# Design review: a minibinder for a Chitinophaga sigma factor

The target was an ECF-subfamily RNA polymerase sigma-70 factor from Chitinophaga, or possibly one domain of it.

Target sequence: MEGKELIDQDEKLLQERFTAYFRNFECPLYFFALKLTQSELLSRDIIQDVFIKLWTIRHQFDDIKNMEDYLYKMVRNKVLDVLRQLAKDRKLRAEYFNDHQWEESRTYETIVAKEYAFALSEAINQLPPQRRIIYQLSQVEGRSRNEIARELDISPSTVKNQLTAALSYLRKVVAGQIKLF

Starting binder sequence: PDLMGIILNILILIFLQLAIFHDGEDKERYEEIVEKLEEAKEKGSEKETEEVVKEIESMDFDKAEKVVKEKGHDATIPMREAIVELLKEVLAQN

Co-folded model of the target and the binder:
Amino acid sequence: MEGKELIDQDEKLLQERFTAYFRNFECPLYFFALKLTQSELLSRDIIQDVFIKLWTIRHQFDDIKNMEDYLYKMVRNKVLDVLRQLAKDRKLRAEYFNDHQWEESRTYETIVAKEYAFALSEAINQLPPQRRIIYQLSQVEGRSRNEIARELDISPSTVKNQLTAALSYLRKVVAGQIKLF
Amino acid sequence: PDLMGIILNILILIFLQLAIFHDGEDKERYEEIVEKLEEAKEKGSEKETEEVVKEIESMDFDKAEKVVKEKGHDATIPMREAIVELLKEVLAQN
Repeated sequence: MEGKELIDQDEKLLQERFTAYFRNFECPLYFFALKLTQSELLSRDIIQDVFIKLWTIRHQFDDIKNMEDYLYKMVRNKVLDVLRQLAKDRKLRAEYFNDHQWEESRTYETIVAKEYAFALSEAINQLPPQRRIIYQLSQVEGRSRNEIARELDISPSTVKNQLTAALSYLRKVVAGQIKLF
Repeated sequence: PDLMGIILNILILIFLQLAIFHDGEDKERYEEIVEKLEEAKEKGSEKETEEVVKEIESMDFDKAEKVVKEKGHDATIPMREAIVELLKEVLAQN
């Protein structure tokens, strides 16, 4: 009786830990898979398989030093496995790339662009006001350094320095916010 | 997207990350690889894809691996190797 109750309590704790991992990581892992595969269908299948695997190893949760790194590695490995399967299996390839099953896959490029644009938009908003305006005039509106300099009544070298600083900052912040590998 | 396009997209992402974490001549080289991959993907050209793959295989990534590992991206270079092998396998199918 007492040994069975301890086993039931341990299993209940593992279920709670799994639920917390699923709640915290399902969404970011899905978008990571979507970035790599460009397919909502592939990404859903990959994430389902990853969390099934996570459940099967629940008794080993204490052996995992960094669960986030572990889960991203599982997704990367599963992406490679799926792509290898698709390379060899024409019937499976047709199932994932059939136009009728692919209506949602056209949103992949929009979702990736939106995720990148959102991270970039937030970083741009953190730029000092003059640096932000110079970035927008140059990179969004396509104006030359000389045009920006005249419009803002500053030197072209000031425009160059502000733009270089903006681009360096934005690359760092976006790279830190978007997990690629 | 087709299978080749997905594989090329992953390779493009790898070299974009490399370009972000490098400066000068190394950055320019990685950006050139991105441009070639994007053109090959847009055209659907197996010939251009094969040419870019050969160029990538001739490059040394030992320095790049150290740089990305310092930035916390340990999987970038191993993933590049795996994706290049997969791309070659698909290209061989014609």

All structures and binding effects described here were predicted by computation, and none was measured in a laboratory.

## 1. D2E and M79K

The D2E/M79K variant was predicted to bind far worse than the starting design, which remained the running best. Binder D2 had only grazed target F97, whereas M79, in helix 5, had rested against target L80 and F181. A charge in that hydrophobic patch was the likelier problem, but the variant had no reliable pose and neither substitution was tested alone.

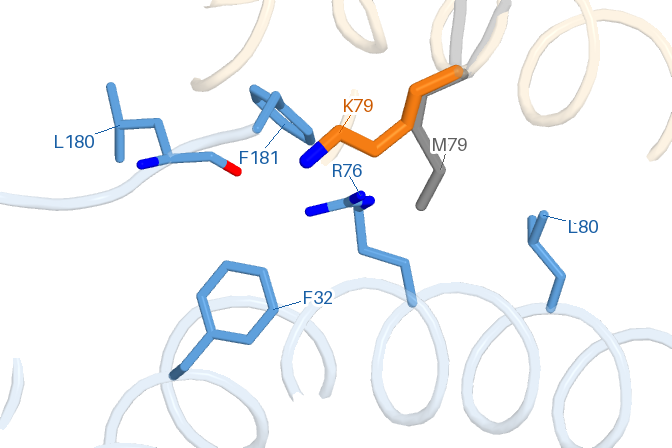
M79K, overlaid on the earlier pose near target F32, R76, L80, L180 and F181, with the old side chain gray, the new one orange and target residues blue. These views use one predicted model apiece and draw its polar contacts as dashes; the text counts only contacts that most of the models share.

## 2. A75D

It would seem that A75D left predicted affinity higher. The helix 5 alanine had touched target R76 and F181; the aspartate formed a salt bridge with R76 and lay against target K73, so its charge probably suited this basic patch. Elsewhere, binder E31 gained a salt bridge with target K160, and binder Q17 a hydrogen bond to the target's F181 backbone. A75D was carried forward.

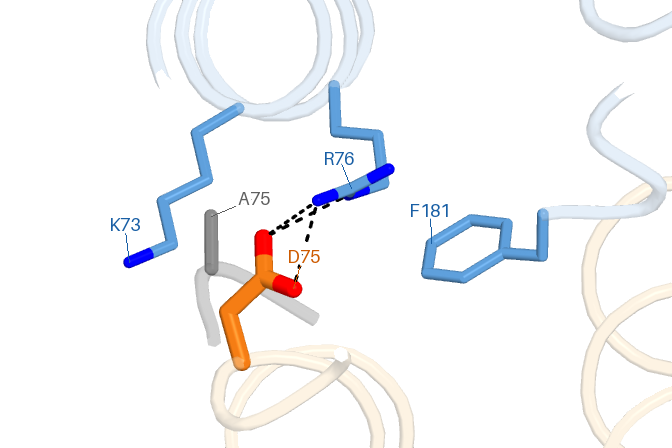
A75D beside target K73, R76 and F181.

## 3. L13A and M79L

Once L13A and M79L were made, the modelled interaction was severely undermined, and the variant could not be placed reliably. Binder L13, in helix 1, had brushed target K35, L36, L180 and F181, while binder M79 had contacted target R76, N77, L80 and F181. Alanine may have left a gap, or branched leucine may have fitted less well than flexible methionine. Neither was kept.

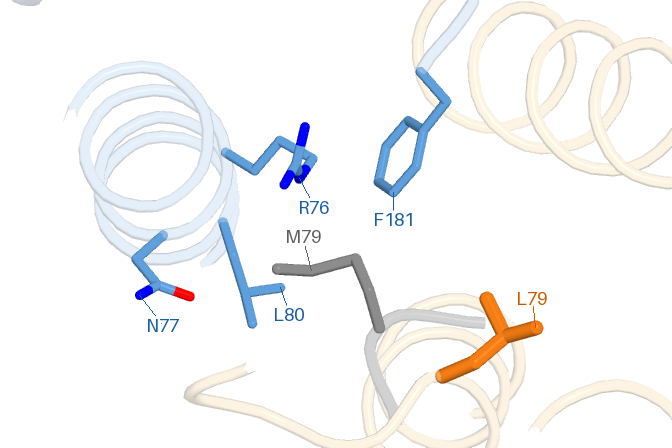
M79L, overlaid on the earlier pose near target R76, N77, L80 and F181.

## 4. P1W and N9Y

The P1W/N9Y variant was predicted to bind far worse and was dropped. Binder P1 had lightly touched target Q38 and F97. In helix 1, N9 had hydrogen-bonded to the target backbone at K35 and L36. Either aromatic ring might have crowded this region, but no dependable pose emerged to show it.

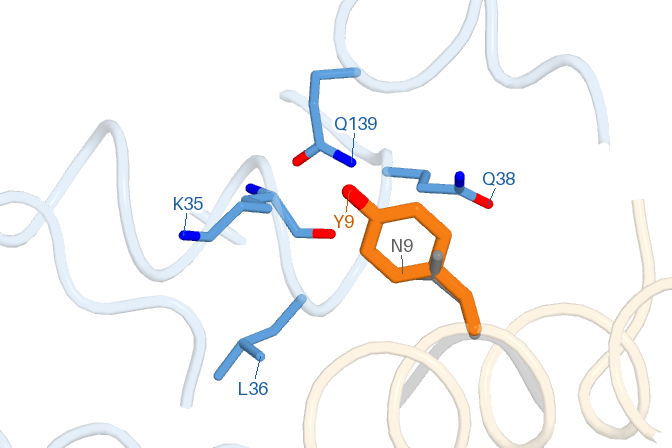
N9Y, overlaid on the earlier pose near target K35, L36, Q38 and Q139.

## 5. H73G

H73G appeared to leave predicted affinity much lower and was not kept. The loop histidine had skimmed target K179 and F181; glycine grazed target R171 instead. Binder G72 gained a backbone hydrogen bond to R171, but binder I10, I14 and Q17 lost contacts with F181. A more flexible loop may have disturbed the fit around that aromatic residue.

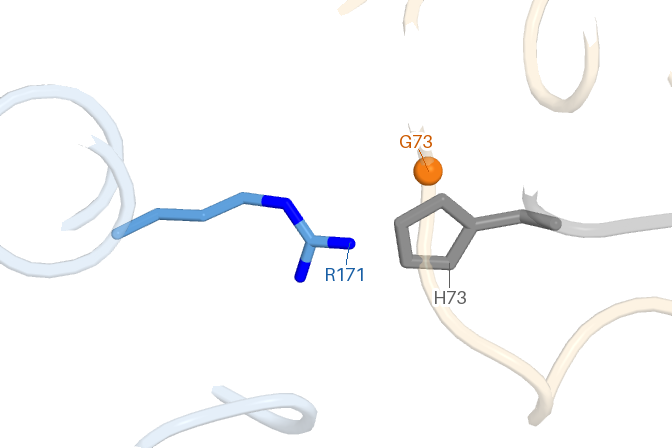
H73G near target R171, with the old binder overlaid on the new pose.

## 6. E31P

Once E31P was made, the computed interaction was greatly weakened, so glutamate stayed. This helix 2 residue had formed a salt bridge with target K160, whereas proline made no lasting contact. Losing the charge pair probably mattered, and proline may also have strained the helix.

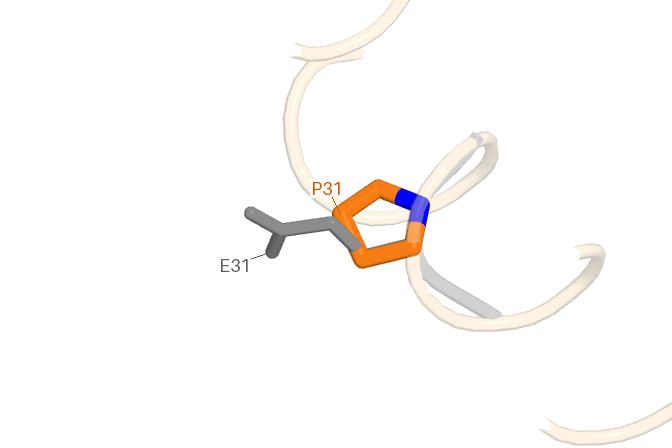
E31P, with the old binder overlaid on the new pose and no target residue close enough to draw.

## 7. E42R

The E42R variant was predicted to bind worse and was set aside. In helix 2, E42 had made a hydrogen bond to target S144 and a salt bridge with target R150, while lying near the target's like-charged E147. Arginine held none of these contacts and may have been repelled by R150.

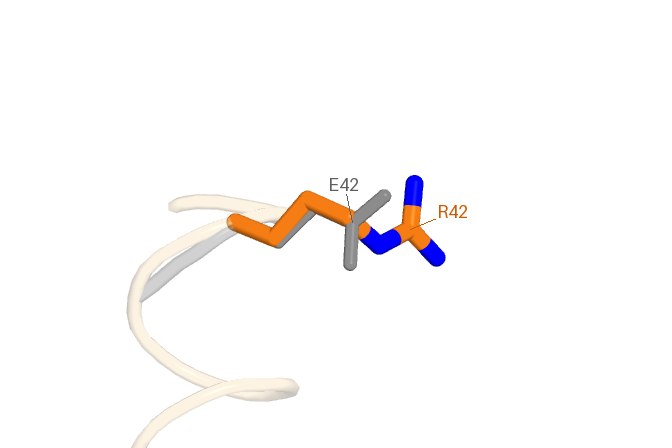
E42R, with the old binder overlaid on the new pose and no target residue in drawing range.

## 8. E42D and L86I

Together, E42D and L86I seemed to leave predicted affinity about where it was. The shorter aspartate lost glutamate's contacts, while isoleucine in helix 5 met target L83 and R84 as leucine had. That surface apparently accepted either hydrophobic shape. Neither substitution was carried forward.

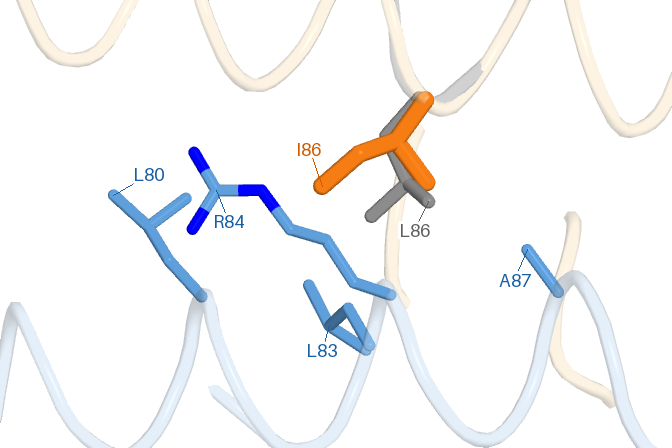
L86I near target L80, L83, R84 and A87, with the old binder overlaid on the new pose.

## 9. L3P

With L3P in place, the modelled interaction was badly undermined and no trustworthy pose remained. The leucine, early in helix 1, had nestled against target L83, L86 and A87. Proline probably could not cover that hydrophobic surface and may have altered the start of the helix. Leucine was retained.

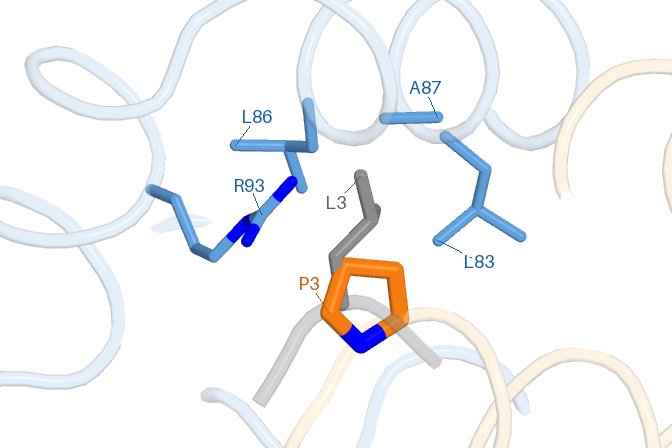
L3P beside target L83, L86, A87 and R93.

## 10. E42G

The E42G variant was predicted to bind about as well as the running best, which stood. Glycine gave up the contacts with target S144, E147 and R150, suggesting that they brought little net benefit. The earlier penalty therefore probably arose from arginine itself.

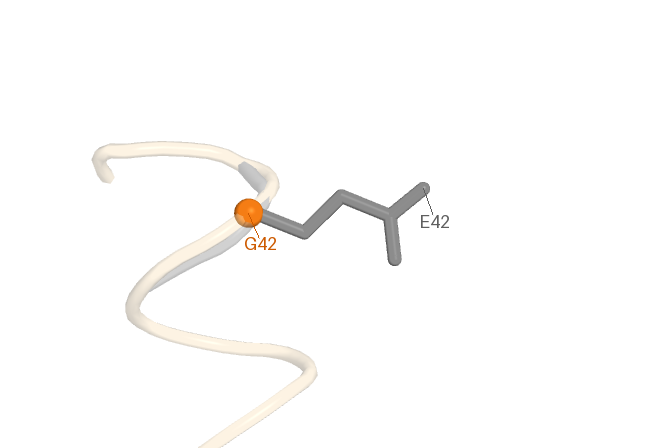
E42G, with the old binder overlaid on the new pose and no target residue near enough to show.

## 11. E42Q and A82E

It would seem that E42Q and A82E left predicted affinity roughly unchanged. Glutamine made no persistent target contact. In helix 5, E82 kept alanine's contact with target L80 and added a salt bridge with target R84. Despite that new charge pair, the variant offered no overall advantage and was not adopted.

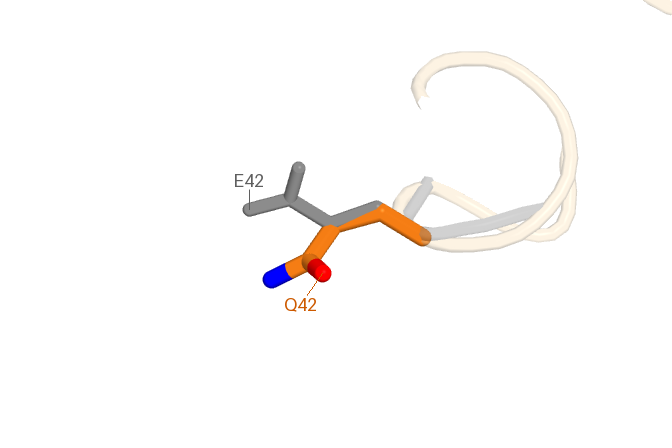
E42Q, with the old binder overlaid on the new pose and no target residue close enough to draw.

## 12. E39R and Q93F

Once E39R and Q93F were made, the computed interaction was sharply weakened, and both were dropped. Binder E39, in helix 2, had only brushed target N146, while Q93, late in helix 5, had hydrogen-bonded to the target's A87 backbone. Neither replacement held a contact. Phenylalanine's side chain cannot make that bond, a plausible cause that this pairing did not isolate.

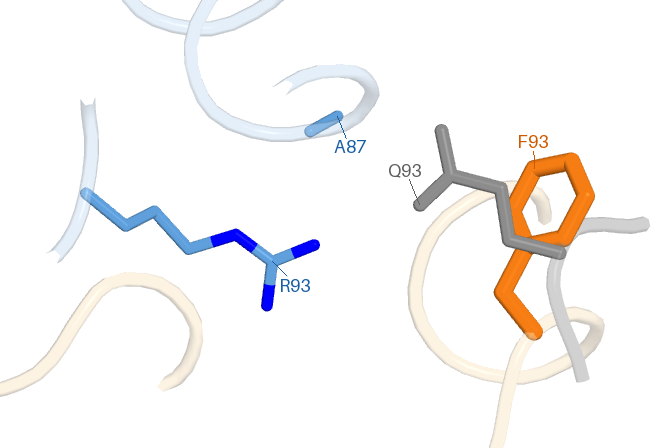
Q93F beside target A87 and R93.

## 13. E31L

The E31L variant was predicted to bind far worse and was discarded. Like proline, leucine lost the salt bridge with target K160 and made no stable contact. Because leucine suits helices, the missing negative charge became the likelier explanation for both results.

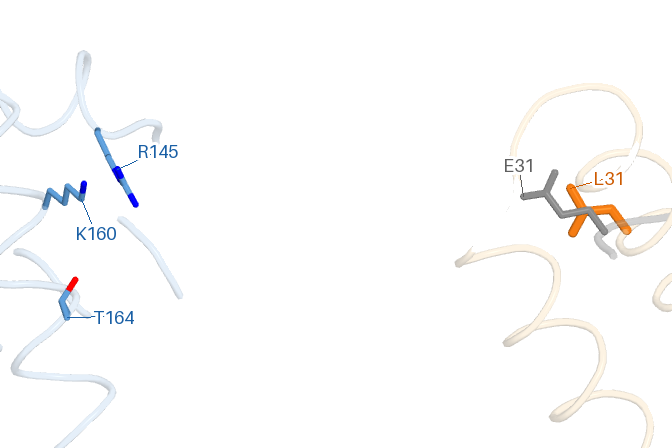
E31L beside target R145, K160 and T164.

## 14. L3F

L3F appeared to leave predicted affinity lower and was not kept. Phenylalanine retained leucine's contacts with target L83, L86 and A87 and also reached R93 and F97, but binder I6 lost its contact with target L83. The larger ring may have gained its reach at a neighbour's expense.

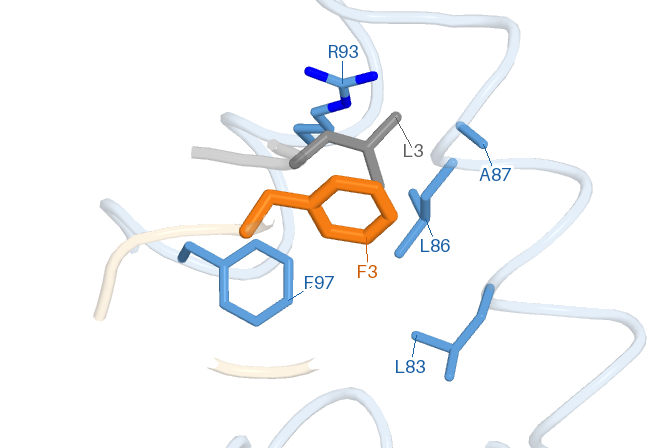
L3F beside target L83, L86, A87, R93 and F97.

## 15. M4L and N9H

Once M4L and N9H were made in helix 1, the modelled interaction was strengthened, and both were carried forward. Binder position 4 had no sustained target contact before or after. H9 kept asparagine's hydrogen bond to the target's K35 backbone and its contact with Q38, but lay against target L36 instead of hydrogen-bonding to it. A compact polar ring may have suited this site, although M4L could have contributed indirectly.

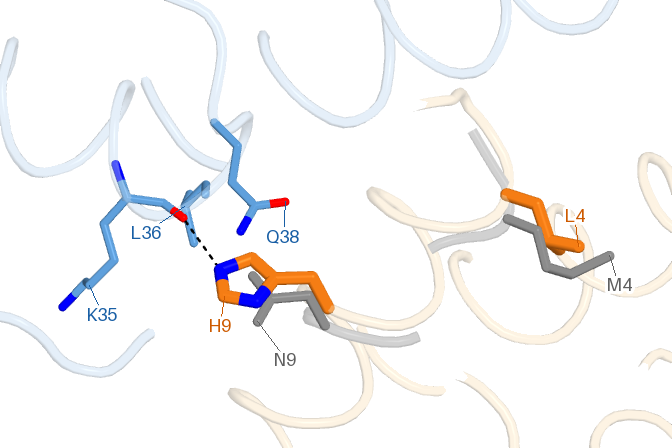
N9H and M4L, with target K35, L36 and Q38.

## 16. L16V

The L16V variant was predicted to bind about as well as the new running best. Both side chains reached target L180 from helix 1, suggesting that a smaller hydrophobic residue sufficed. Leucine stayed.

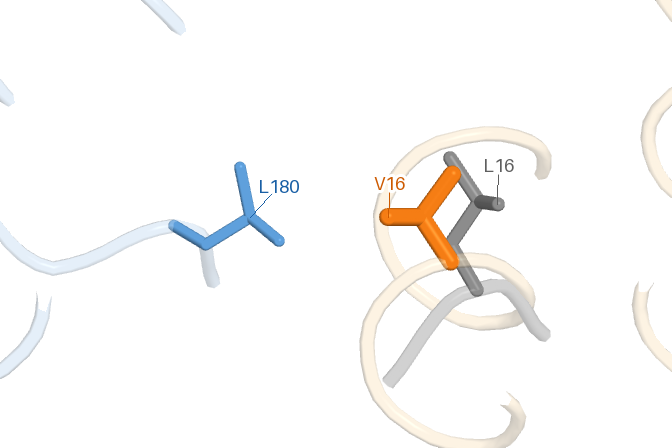
L16V beside target L180.

## 17. L13V and L86K

It would seem that L13V and L86K left predicted affinity far lower, with no credible pose. Binder L13 had contacted target L180, and binder L86 had met target L83 and R84. Valine may have been too short, or lysine's charge unwelcome beside R84; the effects could not be separated. Neither was kept.

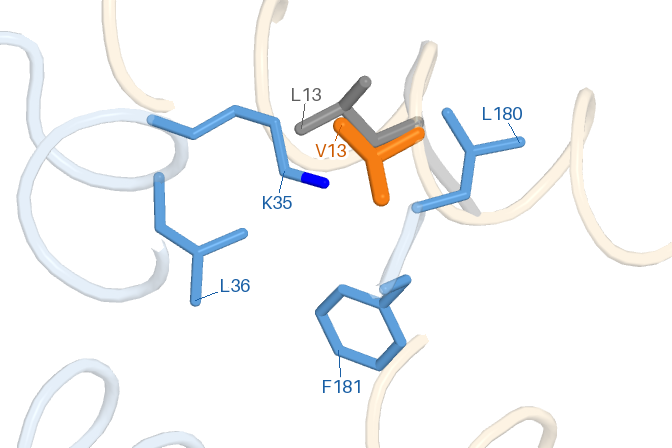
L13V, overlaid on the earlier pose near target K35, L36, L180 and F181.

## The final design

The best design carried M4L, N9H and A75D. It was predicted to bind far better than the start, with a confidently modelled interface.

Final binder sequence: PDLLGIILHILILIFLQLAIFHDGEDKERYEEIVEKLEEAKEKGSEKETEEVVKEIESMDFDKAEKVVKEKGHDDTIPMREAIVELLKEVLAQN

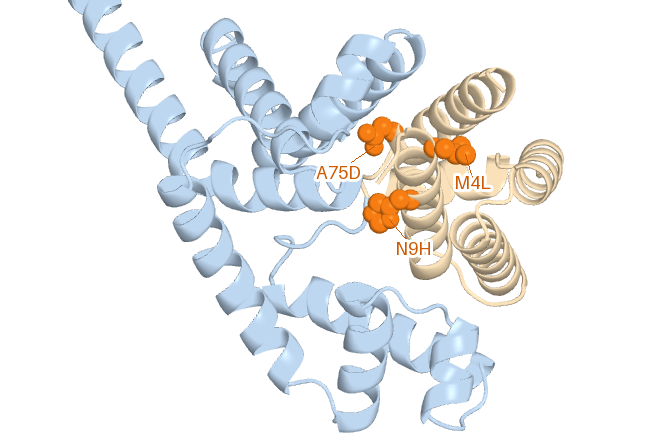
The final complex, with the target pale blue, the binder pale orange and the side chains changed from the start as orange spheres.

## What this target wants from a binder

The predictions favored a hydrophobic face on binder helices 1 and 5. Binder L3 and I6 covered the target around L83, L86 and F97; binder I10, L13, I14 and L16 met target L180 or F181; and binder M79, A82 and L86 lay along target L80 to R84.

Around that face, they favored acidic side chains at binder positions 31 and 75, opposite target K160 and R76, and hydrogen-bond donors at 9 and 93 for the target backbone. Binder position 42 tolerated several replacements, though not arginine, and position 16 accepted valine.

They disfavored proline or phenylalanine at binder position 3, glycine at 73 and loss of the acid at 31. On the weaker evidence of paired substitutions, they also argued against shortening binder L13, replacing M79, or placing tyrosine at 9, lysine at 86 or phenylalanine at 93.